# Mutating a minibinder against SsrA-binding protein

The starting design is a helical minibinder of 94 residues, directed at bacterial SsrA-binding protein.

Target sequence: MAQKEIVSNRKALRNYEVIETLEAGIVLTGTEIKSLRDHGGNLGDAYVIVSKGEGWLLNASIAPYRFGNIYNHEERRKRKLLLHRYELRKLEGKIAQKGMTLIPLGMFLSRGYVKVRLGCCRGKKAYDKRRTIIEREKEREVAAAMKRRHH

Starting design: NKYLKAAIENLEEIKELLDENPDNLSEEVIAEIRQLFARVMQQYEMADYDDFTEEEKEALLKAAKEVYEKLEPHKEEYPMILKALEEIIEKIEQ

Predicted starting complex, target first:
């Protein structure tokens, strides 16, 4: 009950089928925490890798803190995720599955800590030639039907 | 190496999407390329570069360069993907 969503990745939910979720900690600088509290962040282009037994969040955007100095953070730096060993092994197994992608679904503030909800997701192909052709054909069919009715 | 093979297959799919869309990219194609690249990086990191054969390095280099060349005109959309590809290419060529 005491969780507050501070970033949501709604575009990811539209583009992916979520198979399983996991909650992870994340290593942030002080300026990143302040920036998230003041303005939020952006996960739309972010993804998760597992490298040498560690989880990493890549391409997540946390804007520089407006009252930060030259020691402010880089906006899209890679950030370490805090996961139990068995959770990391689970994610490694998911990466081995064809079409499976690890995506951050949101960030939450919980008892003073920032947590990331991770999704093991199956990608939806956005478009291919067949889908585009089908959509155009449907549009032509609707247009033709409307002309026929328009007497 | 199954991870590397999968990563190269996803790079080839990115190349195919760029070939099929030579002009401006729709929002949906932009998102699909990002999805495919996330898989590339996840699989590349699992593949353990230190175990690659010379043939595997050459295959990855070719695929990475081809995608890089096709993505470079769209650098405003993919600055981080281009950076990641550069790092892979430089690692193989050193």
């Amino acid at each position: 009950m005491a969780q507050k969503e501070i970033v949501s990745n709604r575009k990811a939910l539209r583009n992916y089928e979520v198979i399983e979720t996991l909650e992870a900690g994340i290593v942030l600088t002080g300026t990143e925490i302040k920036s998230l509290r003041d303005h939020g962040g952006n996960l739309g282009d972010a993804y998760v890798i597992v490298s040498k037994g560690e989880g990493w969040l890549l391409n997540a955007s946390i804007a520089p803190y407006r009252f930060g100095n030259i020691y402010n953070h880089e906006e899209r730096r890679k950030r370490k995720l805090l996961l139990h060993r068995y959770e990391l092994r689970k994610l490694e197994g998911k990466i081995a599955q064809k079409g499976m992608t690890l995506i951050p679904l949101g960030m939450f503030l919980s008892r003073g800590y920032v947590k990331v909800r991770l999704g093991c997701c199956r990608g939806k192909k956005a478009y291919d030639k067949r889908r585009t052709i089908i959509e155009r054909e449907k549009e032509r069919e609707v247009a033709a039907a409307m002309k026929r009715r328009h007497h | 190496n199954k991870y590397l093979k999968a990563a190269i297959e996803n790079l080839e799919e990115i190349k195919e999407l760029l070939d099929e869309n030579p002009d401006n990219l729709s929002e949906e194609v932009i998102a699909e390329i990002r999805q495919l690249f996330a898989r590339v990086m996840q699989q590349y990191e699992m593949a353990d570069y230190d175990d690659f054969t010379e043939e595997e390095k050459e295959a990855l280099l070719k695929a990475a360069k081809e995608v890089y060349e096709k993505l470079e005109p769209h650098k405003e959309e993919y600055p981080m993907i281009l950076k990641a590809l550069e790092e892979i290419i430089e690692k193989i060529e050193q």

The binder lays its second helix across the target's strands. Near the middle, binder Q42 hydrogen-bonds to the backbone of target V48 and L102. On either side, binder Q35 rests on target Y16, and binder M46 on target E92 and I95. From the fourth helix, binder M80 reaches target N59.

All structures, and all judgments of whether binding rises, falls or holds, come from computation rather than measurement. Each variant mutates the running best and is compared with it.

## M46->L/M80->E

Does M46->L/M80->E make a better or a worse binder? A better one, by prediction. Binder L46 keeps methionine's contacts with target E92 and I95 and adds V50, while binder E80 still touches target N59. Branched leucine may fit this largely greasy patch more snugly, though neither mutation is tested alone. Both carry forward.

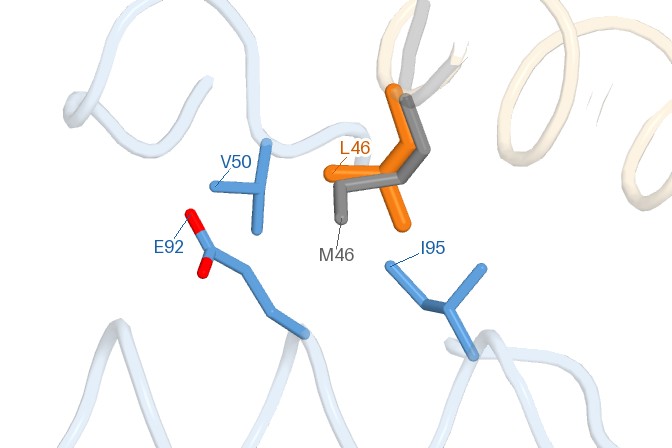
M46->L beside target V50, E92 and I95, with the old side chain gray, the new one orange and target residues blue. Only one of the repeated predictions is pictured each time, with dashes for its possible hydrogen bonds; the discussion ignores those that don't recur across predictions.

## E32->M/R39->L/E80->F

Should E32->M/R39->L/E80->F go into affinity maturation? No; it is predicted to undermine binding badly. Three charged side chains turn hydrophobic, including binder E32 beside target K125 and binder R39 over target G99, M100 and T101. No reliable complex emerges, so the cause is unclear.

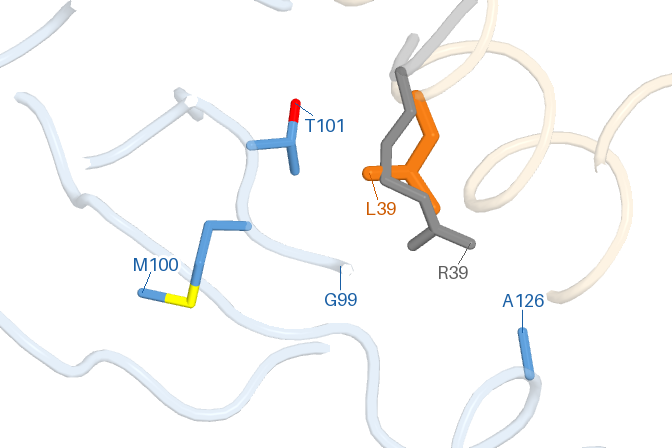
R39->L with target G99, M100 and T101.

## Q35->Y/E45->L

Would Q35->Y/E45->L bind less well than the running best? Yes, far less well in the model. Leucine cannot make binder E45's hydrogen bond to target S51, and tyrosine adds bulk beside target Y16. The binder's placement becomes too uncertain to tell which matters.

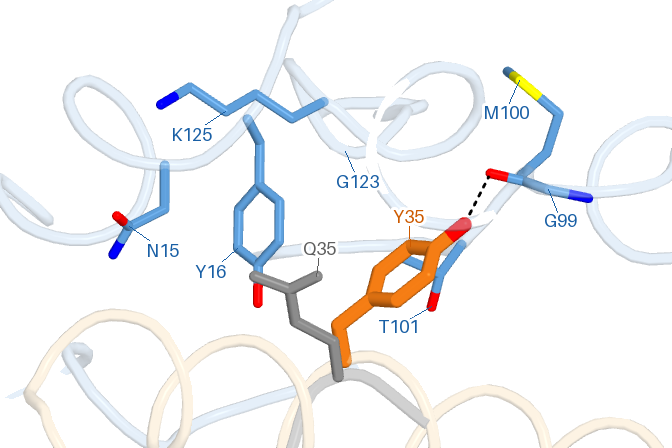
Q35->Y near target N15, Y16 and T101.

## Q35->F/R39->L/Q43->F

Would you expect Q35->F/R39->L/Q43->F to help engage the target? No, it is expected to hinder engagement severely. Binder F35 spreads from target Y16 onto T101 and C121 through G123, L39 keeps arginine's neighbors, and F43 reaches target A96. But the binder shifts, and its Q42 loses both backbone hydrogen bonds, a loss the extra packing apparently cannot repay.

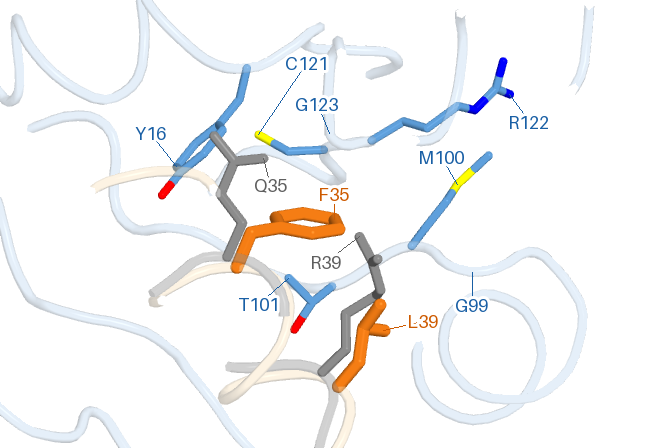
Q35->F and R39->L among target Y16, T101 and G123.

## E45->F/E80->Q

Does E45->F/E80->Q bind more tightly than the running best? Yes, by prediction. Binder F45 gives up the hydrogen bond to target S51 but still lies against it and I49, where a hydrophobic ring plausibly suits better than a charge. Binder Q80 moves from target N59 to R76, and binder L46 loses target V50. The pair carries forward.

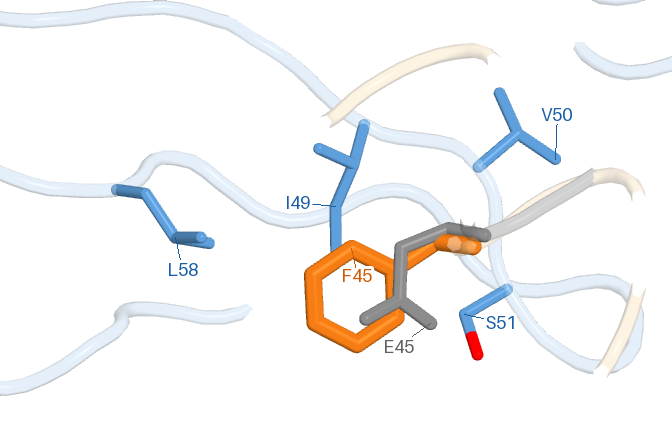
E45->F beside target I49 and S51.

## V29->I/R39->Y

Does V29->I/R39->Y do anything to binding? Yes, it sharply weakens computed binding. Binder position 29 makes no lasting contact either way. Binder Y39 trades target T101 for K98 and lacks arginine's hydrogen bond to the G99 backbone. The binder shifts and its Q42 leaves target I95, suggesting that arginine helps hold the helix in place.

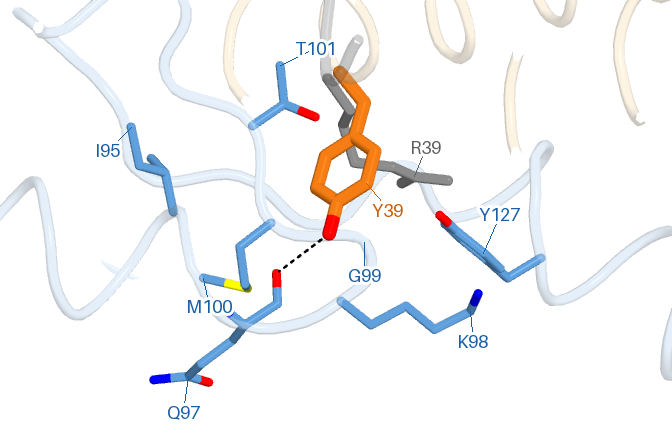
R39->Y near target K98, G99, M100 and T101.

## Q35->Y/Q42->Y

Is the binder better or worse with Q35->Y/Q42->Y? Much worse, the model says, and no convincing complex forms. Both binder glutamines hydrogen-bond to the target's backbone, Q35 at N15 and Q42 at V48 and L102. Rigid rings probably cannot reproduce that geometry.

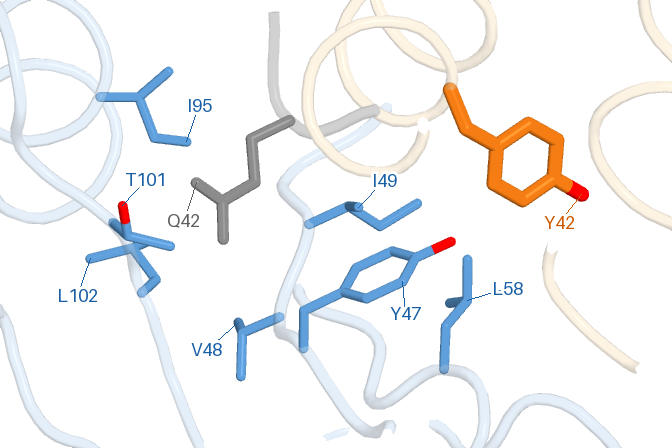
Q42->Y, laid onto the earlier design's pose, among target V48, I95 and L102.

## E32->W/M41->W

Is E32->W/M41->W worth taking into maturation? No; predicted binding falls steeply. Large tryptophans replace flexible side chains lying against target K125 and Y47, respectively. Crowding is possible, but there is no dependable docked structure to confirm it.

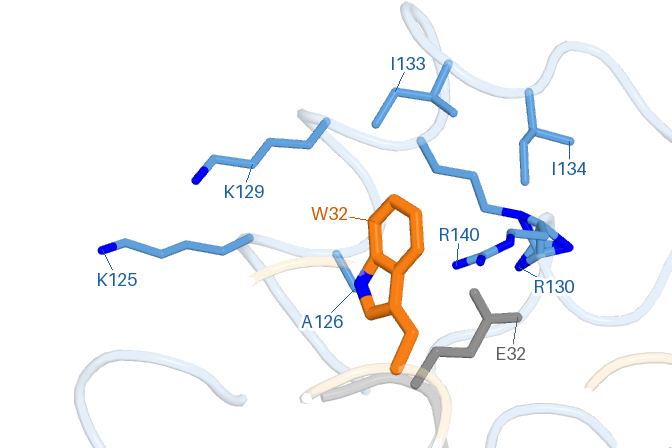
E32->W near target K125, A126 and K129.

## Q42->L/D50->E

Would Q42->L/D50->E bind less well than the running best? Yes, predicted binding is much weaker. Binder L42 touches target I49 and I95, but its side chain cannot hydrogen-bond to the target's backbone. Binder E50 loses aspartate's salt bridge to target K52 despite keeping the charge, and binder A38 leaves target Y47.

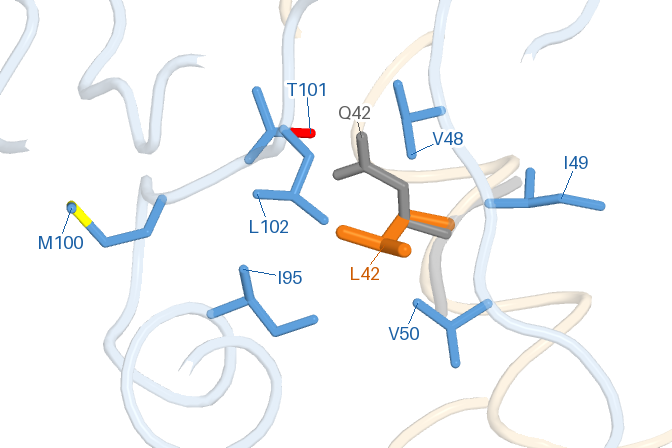
Q42->L among target V48, I49, I95 and L102.

## Q35->D/Q43->K/Q80->L

Should Q35->D/Q43->K/Q80->L help the binder engage? Yes, the model expects it to. Binder D35 exchanges a hydrogen bond to the target N15 backbone for bonds to Y16 and T101, whose hydroxyls suit a carboxylate. Binder K43 settles on target I95, which glutamine only grazed, and binder L80 adds target D45 and N59 to R76. Binder Q42 loses target T101. The three mutations share the credit and carry forward.

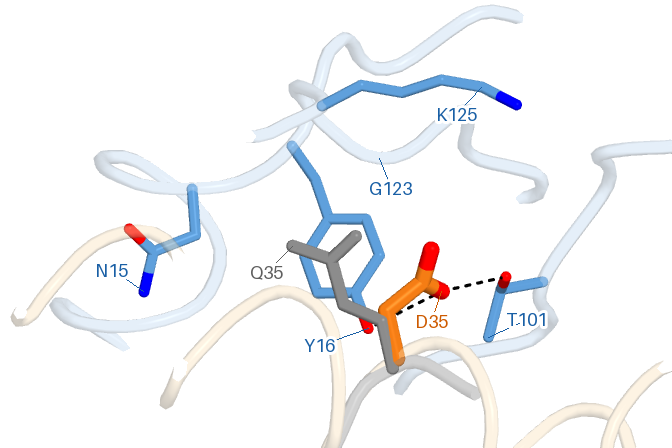
Q35->D beside target Y16 and T101.

## A38->R/Q42->L

Does A38->R/Q42->L grip more tightly than the running best? No, less tightly by prediction. Binder R38 gains hydrogen bonds to target Y16 and the G44 backbone. However, binder L42 forfeits glutamine's two backbone bonds and binder R39 loses its bond to target T101, which seemingly outweighs the gain.

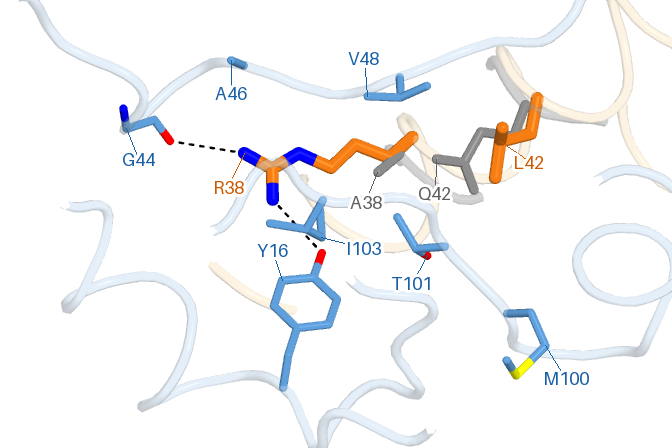
A38->R and Q42->L near target Y16, G44, V48 and T101.

## E32->L/Q42->I

Does E32->L/Q42->I affect binding at all? Yes, modelled binding drops heavily, with no trustworthy placement of the binder. Binder E32 hydrogen-bonds to the backbone of target A126, and binder Q42 to that of V48 and L102. The nonpolar replacements probably leave those groups without partners.

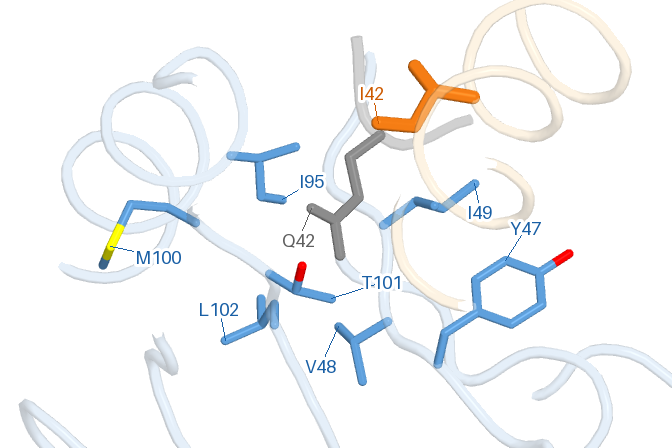
Q42->I among target V48, I95 and L102.

## D35->P/L80->R

Does D35->P/L80->R improve or worsen the binder? It worsens it greatly, by prediction. Binder P35 still touches target Y16 but loses both hydrogen bonds, and proline may strain the helix. Binder R80 gains a salt bridge to target D45, yet puts positive charge close to target R76.

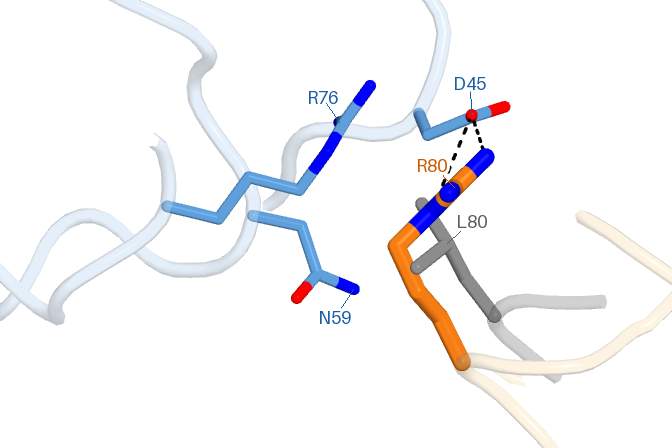
L80->R with target D45, N59 and R76.

## R34->P/L46->F

Does R34->P/L46->F belong in a maturation round? No; it is computed to damage binding severely. Removing binder R34 ends a like-charge encounter with target K11, but proline may disrupt the main binding helix. Phenylalanine could also crowd target E92 and I95. Without a credible complex, both remain guesses.

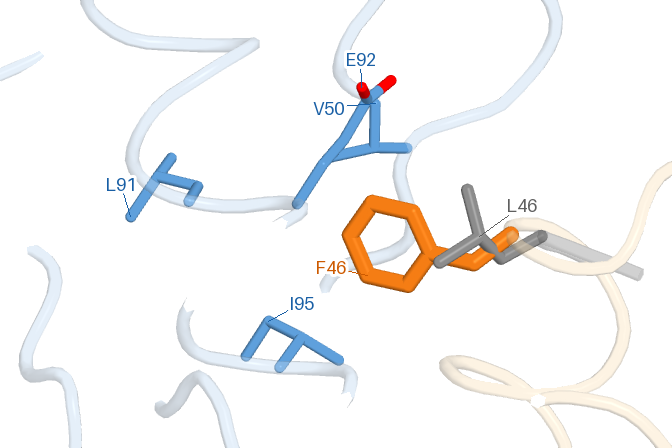
L46->F beside target E92 and I95.

## R39->Y/L80->W

Would R39->Y/L80->W fall behind the running best? Yes, far behind in predicted binding, and it finds no dependable placement. Tyrosine replaces an arginine hydrogen-bonded to target T101, while tryptophan may be too large for leucine's spot by target D45, N59 and R76.

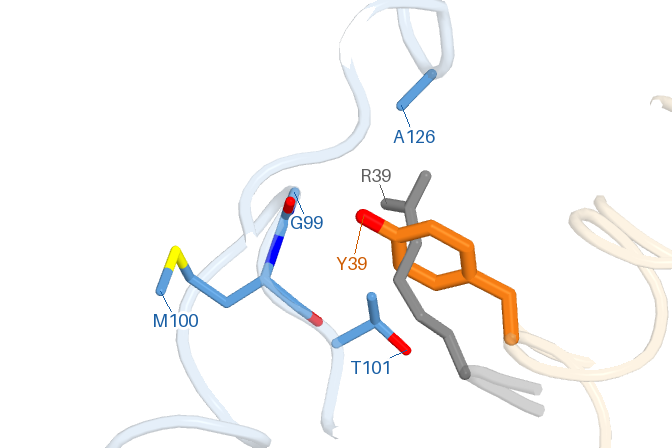
R39->Y near target G99, M100 and T101.

## D35->H/F45->T

Would you expect D35->H/F45->T to aid engagement? No, the model has it hindering engagement greatly. Binder H35 keeps the hydrogen bond to target Y16 but not to T101, and T45 offers target I49 and S51 a smaller surface. Binder D48 and D50 both lose their salt bridges to target K52. A new bond from binder K43 to the target A96 backbone apparently cannot compensate.

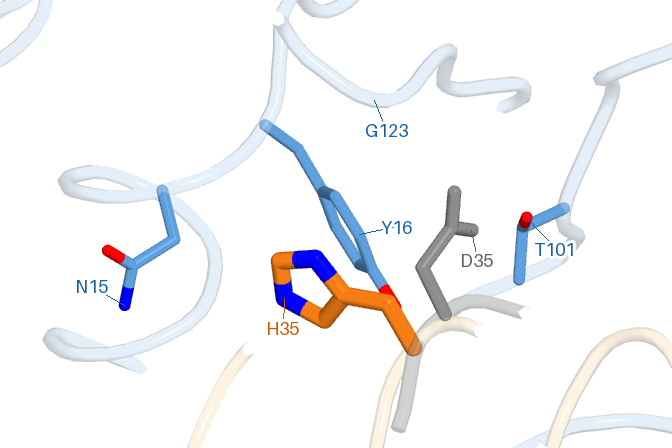
D35->H beside target Y16 and T101.

## F37->Y/Q42->A

Does F37->Y/Q42->A hold on more tightly than the running best? No, it is predicted to bind less tightly. Binder Y37 hydrogen-bonds to target Y47, which phenylalanine only brushed. But binder A42 touches only target I95, and losing glutamine's backbone bonds probably costs more.

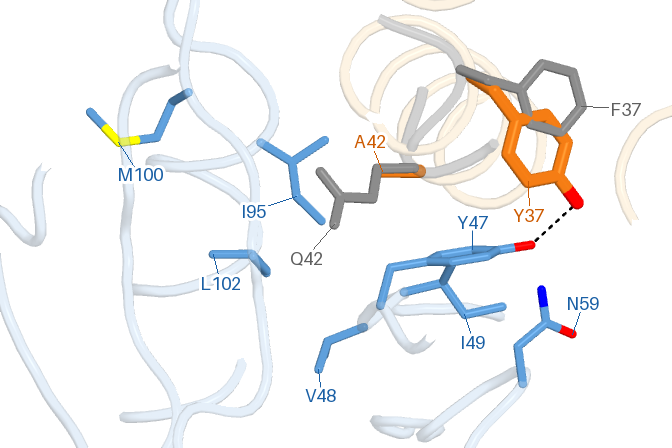
F37->Y and Q42->A near target Y47, V48, I95 and L102.

## What this target wants

The best design overall carries Q35->D/Q43->K/E45->F/M46->L/M80->L. It has a confidently modelled interface and is predicted to bind far better than the start.

Final design: NKYLKAAIENLEEIKELLDENPDNLSEEVIAEIRDLFARVMQKYFLADYDDFTEEEKEALLKAAKEVYEKLEPHKEEYPLILKALEEIIEKIEQ

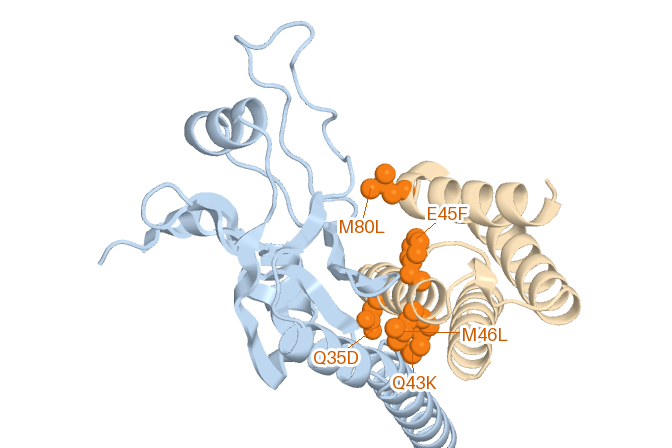
The whole final complex, target pale blue and binder pale orange, with side chains that differ from the start as orange spheres.

The predictions favor a second helix held by well-placed hydrogen bonds. Binder Q42 bridges the backbone of target V48 and L102, D35 pairs with target Y16 and T101, R39 with target T101, and E32 with the target A126 backbone. Every variant replacing binder E32, R39 or Q42 fares worse, though always alongside another mutation.

Further along, they favor packing, with binder F45 on target I49 and S51, and binder L46 and K43 on target I95. Binder D48 and D50 supply negative charge for target K52. Binder position 80 accepts several medium-sized side chains, with leucine reaching target D45, N59 and R76.

The predictions argue against prolines in the binding helix, rings at binder positions 35, 39 and 80, and trading the central hydrogen bonds for hydrophobic contact.